Researcher: A helix-borne tryptophan stands out at this site on a Herbaspirillum polyketide cyclase/dehydrase/lipid transport protein.

The target, possibly one domain of that protein: MSAPLPVLVLHVTLPVAAAQAYAFLADPRNMAQWASGLGQGLTQEGGAWVAEGETGKVSIRFAEPNPYGVLDHEVTLPGGARVAVPMRVVANGDAASELTFILFRQPGMDDKKFAEDAQWVMHDLQALQRLLSPPADSAGQAAAPAP

The starting nanobody: QVQLQESGGGLVAAGGSLRLSCAASGNIFRLYVMGWYRQAPGKERELVASIAEGGITKYADSVKGRFTISRDNAKNTVYLAMASLKPEDTAVYYCAAQDWYYAYRLYVREKDYDYWGQGTQVTVSS

Predicted complex (target, then binder):
């Protein structure tokens, strides 16, 4: 019986309603827009979504569509190792949402490496946040007064 | 902290052979990619070869057919077998490695390597 792994619960506030965030995130074709490291993005092969590059091939299986905001997925790495990625989006008011990401410290990983992993995850979550934000020149800006 | 230690550099005649080794030590989790870069005087550092954990290799065009990269995952060691050496192969050769992250990388650039060795000199005399 293995001991539970240490965990970090990471999160980001997204400036869109939960339904909109879920629709974007549940579509595997959008993943490479925010998740770094996937190169050209995912293409469908049967019940999984795959990407291939210089280091090998990865495949990802996504949670079934659901009304609960569950975005769990499982990544199969080159060489066959599998990594669970629990994710969920919930409403945070009518126009914003909260995305959570559970990061497990893998056996053999020290505290410094785990902190580096967390920083990498946050980088991707922040890229997602920016991607879903309105363009900076239109965010909260009132119309220019007429001359 | 992870340290990379190169060995096997030196002086060799053109047409000769040399084998570089690089051992990683310290608190190693899982080295996803290991590789060799080189820098000749007055030139930018360039990739020579890389090898992913699963065995997939990449070579610079200038060394294809002459150099072979391999790794021993149990020892966290990468090797570069260099044959048919030319004077233009003269450079400091650096070992580099990328640790595994949750966000796997399908493409690895020089800036993506986490650890670098101090370098070993290879000199090929004409």

How do they meet?

Modeller: The binder's CDR3 lies against that tryptophan, target W120, and against hydrophobic strand residues and glycine-rich loops. CDR1 and CDR2 add loop contacts. Numbering is sequential along each chain, not an antibody scheme. All structures and binding effects here are computed, not measured.

Researcher: What happens with binder mutations Y102G and R105K?

Modeller: In CDR3, Y102 touches target F101, L103 and V121, and its backbone hydrogen-bonds to D117. Binder R105 meets target W120 and T55. The pair is expected to reduce affinity, so the starting design stays. No reliable pose emerges, though losing the ring may leave hydrophobic surface uncovered.

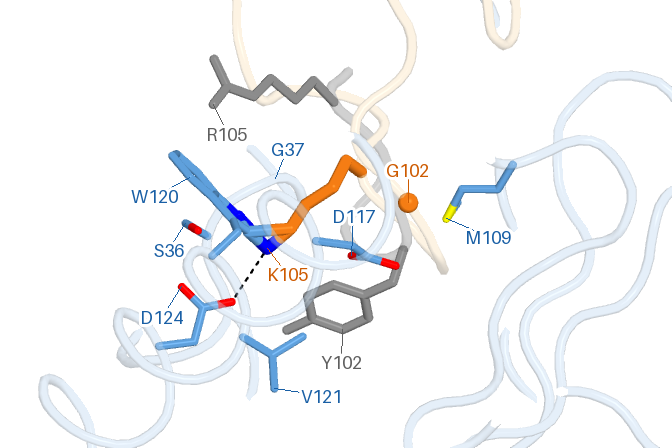
Y102G and R105K near target D117, W120 and V121, with old side chains gray, new ones orange and target residues blue. Each close-up shows one of several predicted models, with close polar atoms joined by dashes; the discussion ignores those that don't recur across predictions.

Researcher: And I56H with L106H?

Modeller: I56 in CDR2 rests on target G56. L106 in CDR3 touches target L38, A51, E52 and V58, with backbone hydrogen bonds to G37, E54 and T55. Predicted binding is essentially unchanged, and neither mutation is kept. H56 bonds to target E54's backbone, while H106 loses the G37 and E54 bonds, so gains may offset losses.

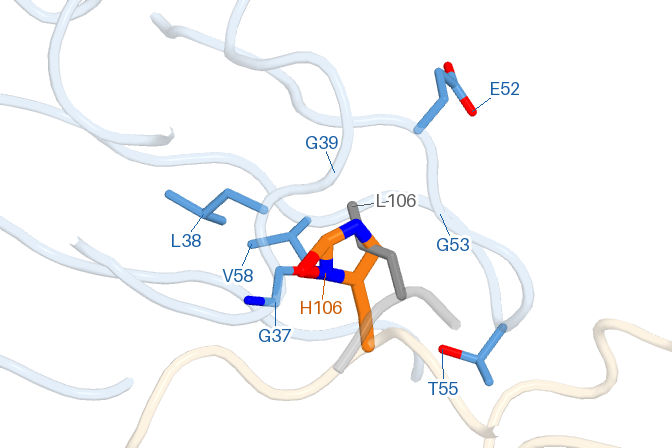
L106H beside target G37, T55 and V58.

Researcher: What about F29W and Y107R?

Modeller: F29 in CDR1 lies along the target's Q106–M109 loop, and Y107 in CDR3 against target G39, G53 and E54. This candidate is predicted to diminish binding and is dropped. Its placement is uncertain, leaving the cause unresolved.

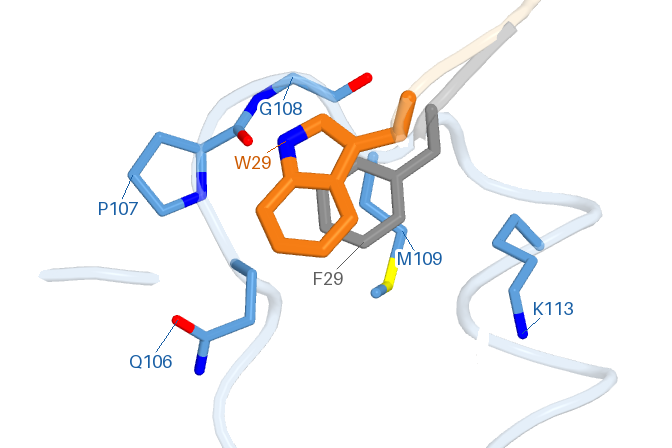
F29W overlaid on the earlier pose, near target Q106–M109.

Researcher: Suppose F29D comes with L106P?

Modeller: These replace the ring on that same target loop and the leucine whose backbone pairs with target G37, E54 and T55. They are expected to reduce affinity, so neither stays. There is no dependable pose, but proline lacks an amide hydrogen and could disrupt that pairing.

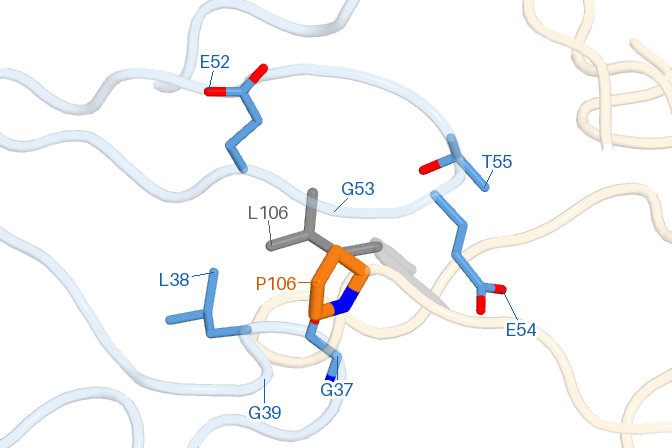
L106P overlaid on the earlier pose, near target G37, E54 and T55.

Researcher: How do Y101E and A103N fare?

Modeller: In CDR3, Y101 contacts target K113 and D117, while A103 grazes target W120. The mutations are predicted to diminish binding sharply and are discarded. Without a trustworthy pose, repulsion between the glutamate and target D117 is only a guess.

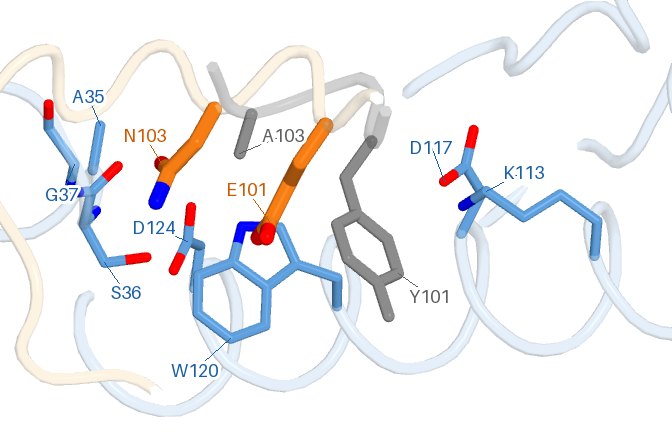
Y101E and A103N overlaid on the earlier pose, near target K113, D117 and W120.

Researcher: What of Y32N with L106A?

Modeller: Y32 in CDR1 touches and hydrogen-bonds to target T55, and L106 sits among target L38, A51, E52 and V58. This pair is expected to enhance affinity, giving the best design so far. N32 only brushes target T55, while A106 keeps the backbone bonds and touches target A51 and V58. Binder Y104 gains target A35 and H73, and binder Y107 a backbone bond to target G37. Smaller side chains may let CDR3 settle better.

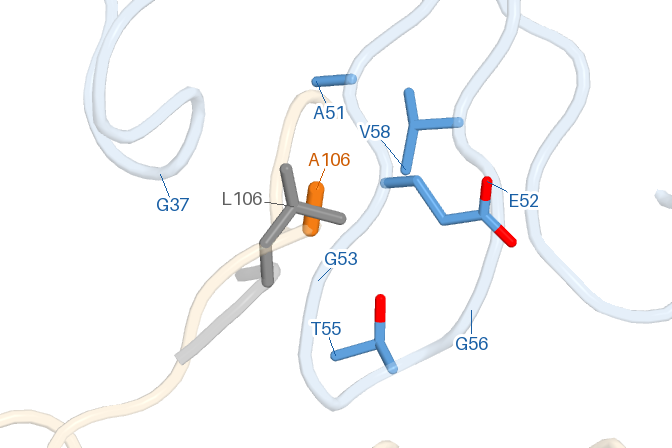
L106A beside target A51, T55 and V58.

Researcher: On that background, what do W100Q and Y107F do?

Modeller: W100 in CDR3 touches target L77, V83, Q106 and M109, with a backbone bond to K113. Y107 covers target L38, G39, E52 and G53, bonding to the G37 and E52 backbones. Together the mutations are predicted to boost binding greatly, and both carry forward. Q100 retains only target L77, and F107 loses just the E52 bond. Binder Y101 gains target E116, D117 and a hydrogen bond to W120, so the benefit may come from neighbours rearranging.

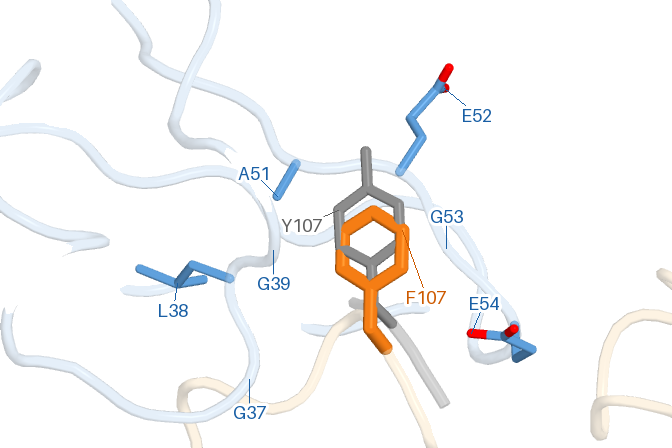
Y107F beside target L38, G39, E52 and G53.

Researcher: And Y102F with R105Y?

Modeller: Y102 now hydrogen-bonds to target D124 and the S36 backbone, while R105's backbone bonds to target T55. This candidate is expected to reduce affinity markedly and is set aside. F102 lies instead against target V85, F101, L103 and V121, and Y105 against target S36 and G37. The missing hydroxyl may have anchored ring 102, though neither mutation is isolated.

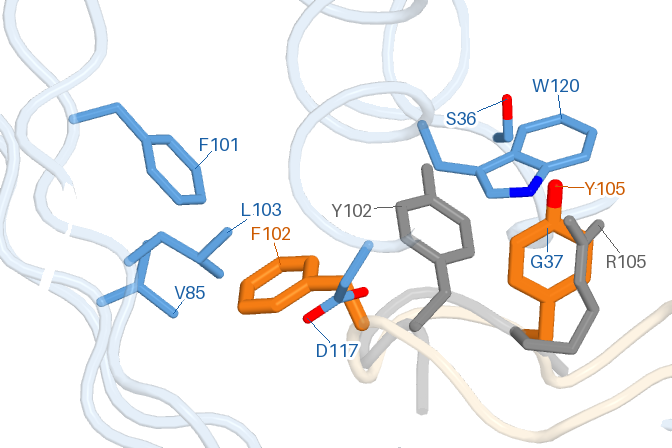
Y102F and R105Y among target S36, G37, V85 and F101.

Researcher: What about F29Y and A103W?

Modeller: F29 touches target G108 and M109; A103 touches target V75 and V83. Predicted to diminish binding substantially, the pair is not kept. Y29 bonds to target P107's backbone and W103 adds target L77, V85 and F101. However, binder Y102 loses its bond to target S36, and binder Y104 loses target F101. The indole may displace its neighbours.

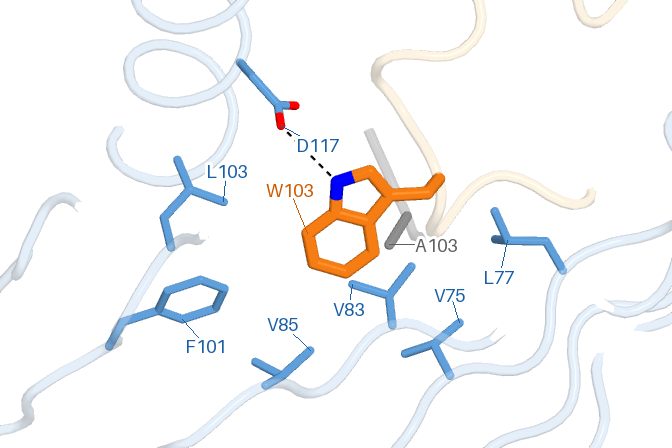
A103W among target V75, L77, V83, V85 and F101.

Researcher: In CDR2, what follows from A52G and I56T?

Modeller: A52 rests on target T55, and I56 now just skims target G56. These mutations are expected to enhance affinity and join the best design so far. G52 makes little contact, while T56 settles on target G56. Binder E53, D99 and Y101 gain target G79, K113 and Q106 respectively, although other contacts lapse. A trimmer CDR2 perhaps fits this loop better.

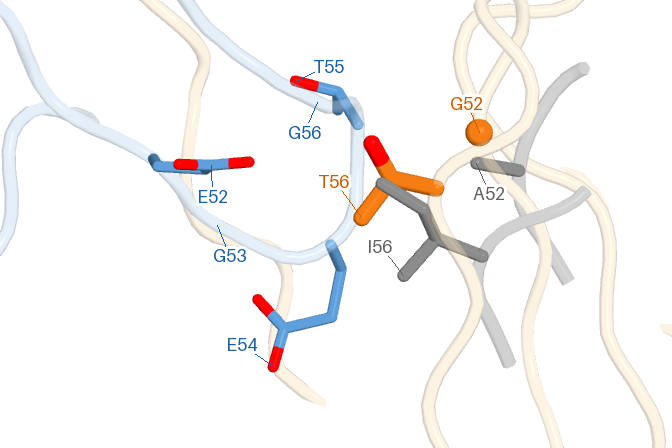
I56T and A52G beside target E54, T55 and G56.

Researcher: How about N32H with S50A?

Modeller: N32 now sits against target T55, and S50 in CDR2 scarcely reaches target E54. The combination is predicted to diminish binding strongly and is dropped. H32 only grazes target T55 and L77, A50 remains marginal, and binder V33 loses target E54. Histidine may fit poorly beside this loop.

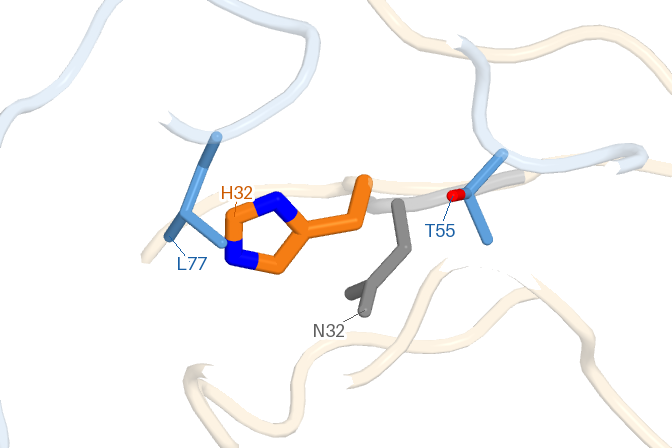
N32H near target T55 and L77.

Researcher: And N32D with A103D?

Modeller: N32 contacts target T55, and A103 target V75. The aspartates are expected to reduce affinity severely, so neither stays. D32 has no stable contact, D103 merely brushes target L77 and W120, and binder N27 loses its bond to target D110. Placing charge beside hydrophobic strands is plausibly costly.

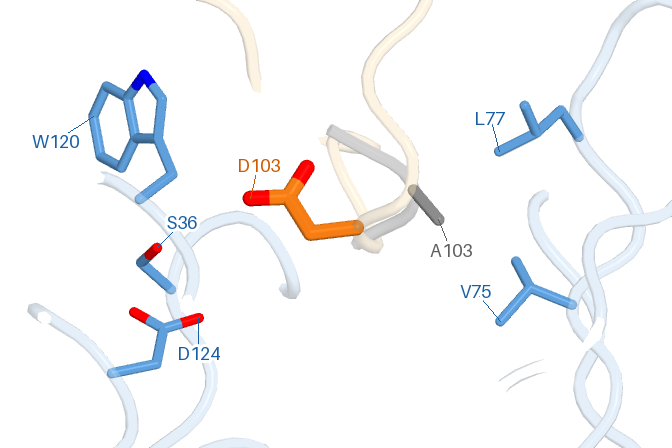
A103D near target V75, L77 and W120.

Researcher: What do F29G and F107S do?

Modeller: F29 covers target G108, M109 and K113; F107 covers target L38, G39, E52 and G53. Replacing both is predicted to diminish binding greatly, and the candidate is discarded. The binder shifts, with G29 hardly reaching target G108 and S107 touching only target E54. The rings probably help hold its orientation.

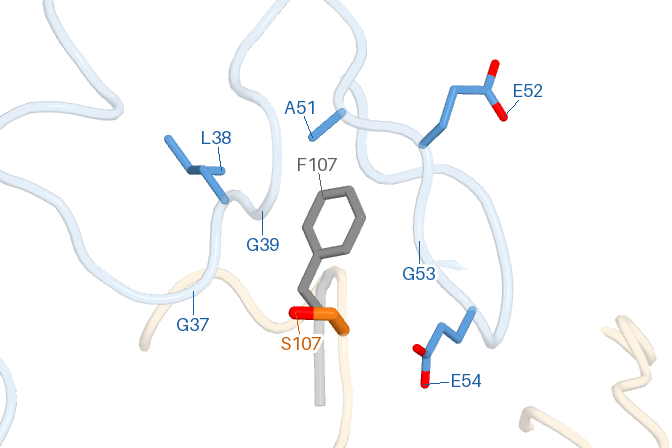
F107S beside target L38, G39, G53 and E54.

Researcher: Suppose S50G accompanies A103I?

Modeller: S50 lightly touches target E54, and A103 rests on target V75. This pair is expected to reduce affinity considerably and is not retained. G50 has no lasting contact, I103 adds target L77 and V83, and binder V33 loses target E54. These contacts do not readily explain so large a drop.

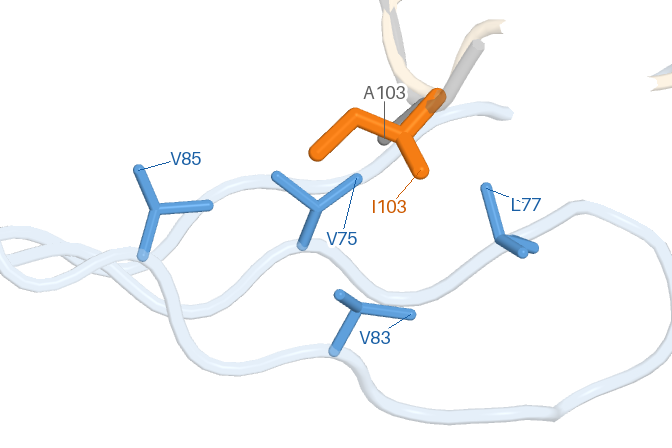
A103I among target V75, L77, V83 and V85.

Researcher: What about E53R and R105N?

Modeller: E53 in CDR2 touches target G79, while R105 lies on target G37 and bonds through its backbone to T55. They are predicted to diminish binding steeply when replaced this way, so both residues stay. R53 only skims target T55, and N105 keeps the backbone bond but leaves target G37. Binder V33 again loses target E54. Reduced loop packing may contribute.

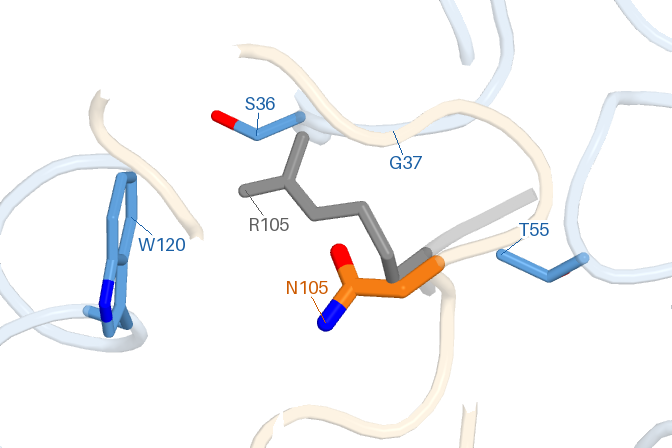
R105N near target S36, G37, T55 and W120.

Researcher: Which design is best overall?

Modeller: The one carrying Y32N, A52G, I56T, W100Q, L106A and Y107F. Its interface is confidently modelled, and the combination is expected to enhance affinity greatly over the start.

Its sequence: QVQLQESGGGLVAAGGSLRLSCAASGNIFRLNVMGWYRQAPGKERELVASIGEGGTTKYADSVKGRFTISRDNAKNTVYLAMASLKPEDTAVYYCAAQDQYYAYRAFVREKDYDYWGQGTQVTVSS

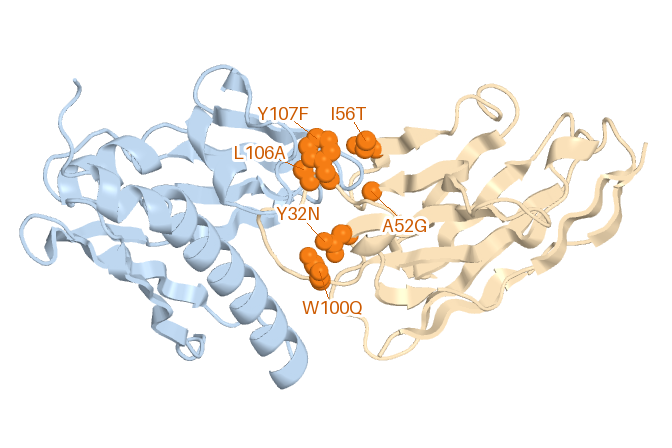
The final complex, with the target pale blue, the binder pale orange and side chains that differ from the start as orange spheres.

Researcher: What does this target want from a binder?

Modeller: The predictions favor a CDR3 that mixes aromatic and small side chains. Binder Y101 lies against target V83, Q106, M109 and D117. Binder Y102 rests on target W120 while bonding to S36 and D124, and binder Y104 sits among target M31, L38, V75 and F101, bonding to H73. The binder's 105–108 backbone hydrogen-bonds to target G37, E54 and T55, with alanine favored at 106 and phenylalanine at 107.

Around that core, they favor the binder's phenylalanine at 29, glutamine at 100, arginine at 105 and compact, neutral residues at 32, 52 and 56. Salt bridges join binder K58 to target E54 and binder D99 to target K113.

They disfavor enlarging binder A103, removing Y102's hydroxyl, putting proline at 106 or stripping the rings from 29, 101 and 107. Every candidate pairs two mutations, so these single-position preferences remain inferences. Extra contacts alone do not ensure better predicted binding: a side chain also needs to leave its neighbours well seated.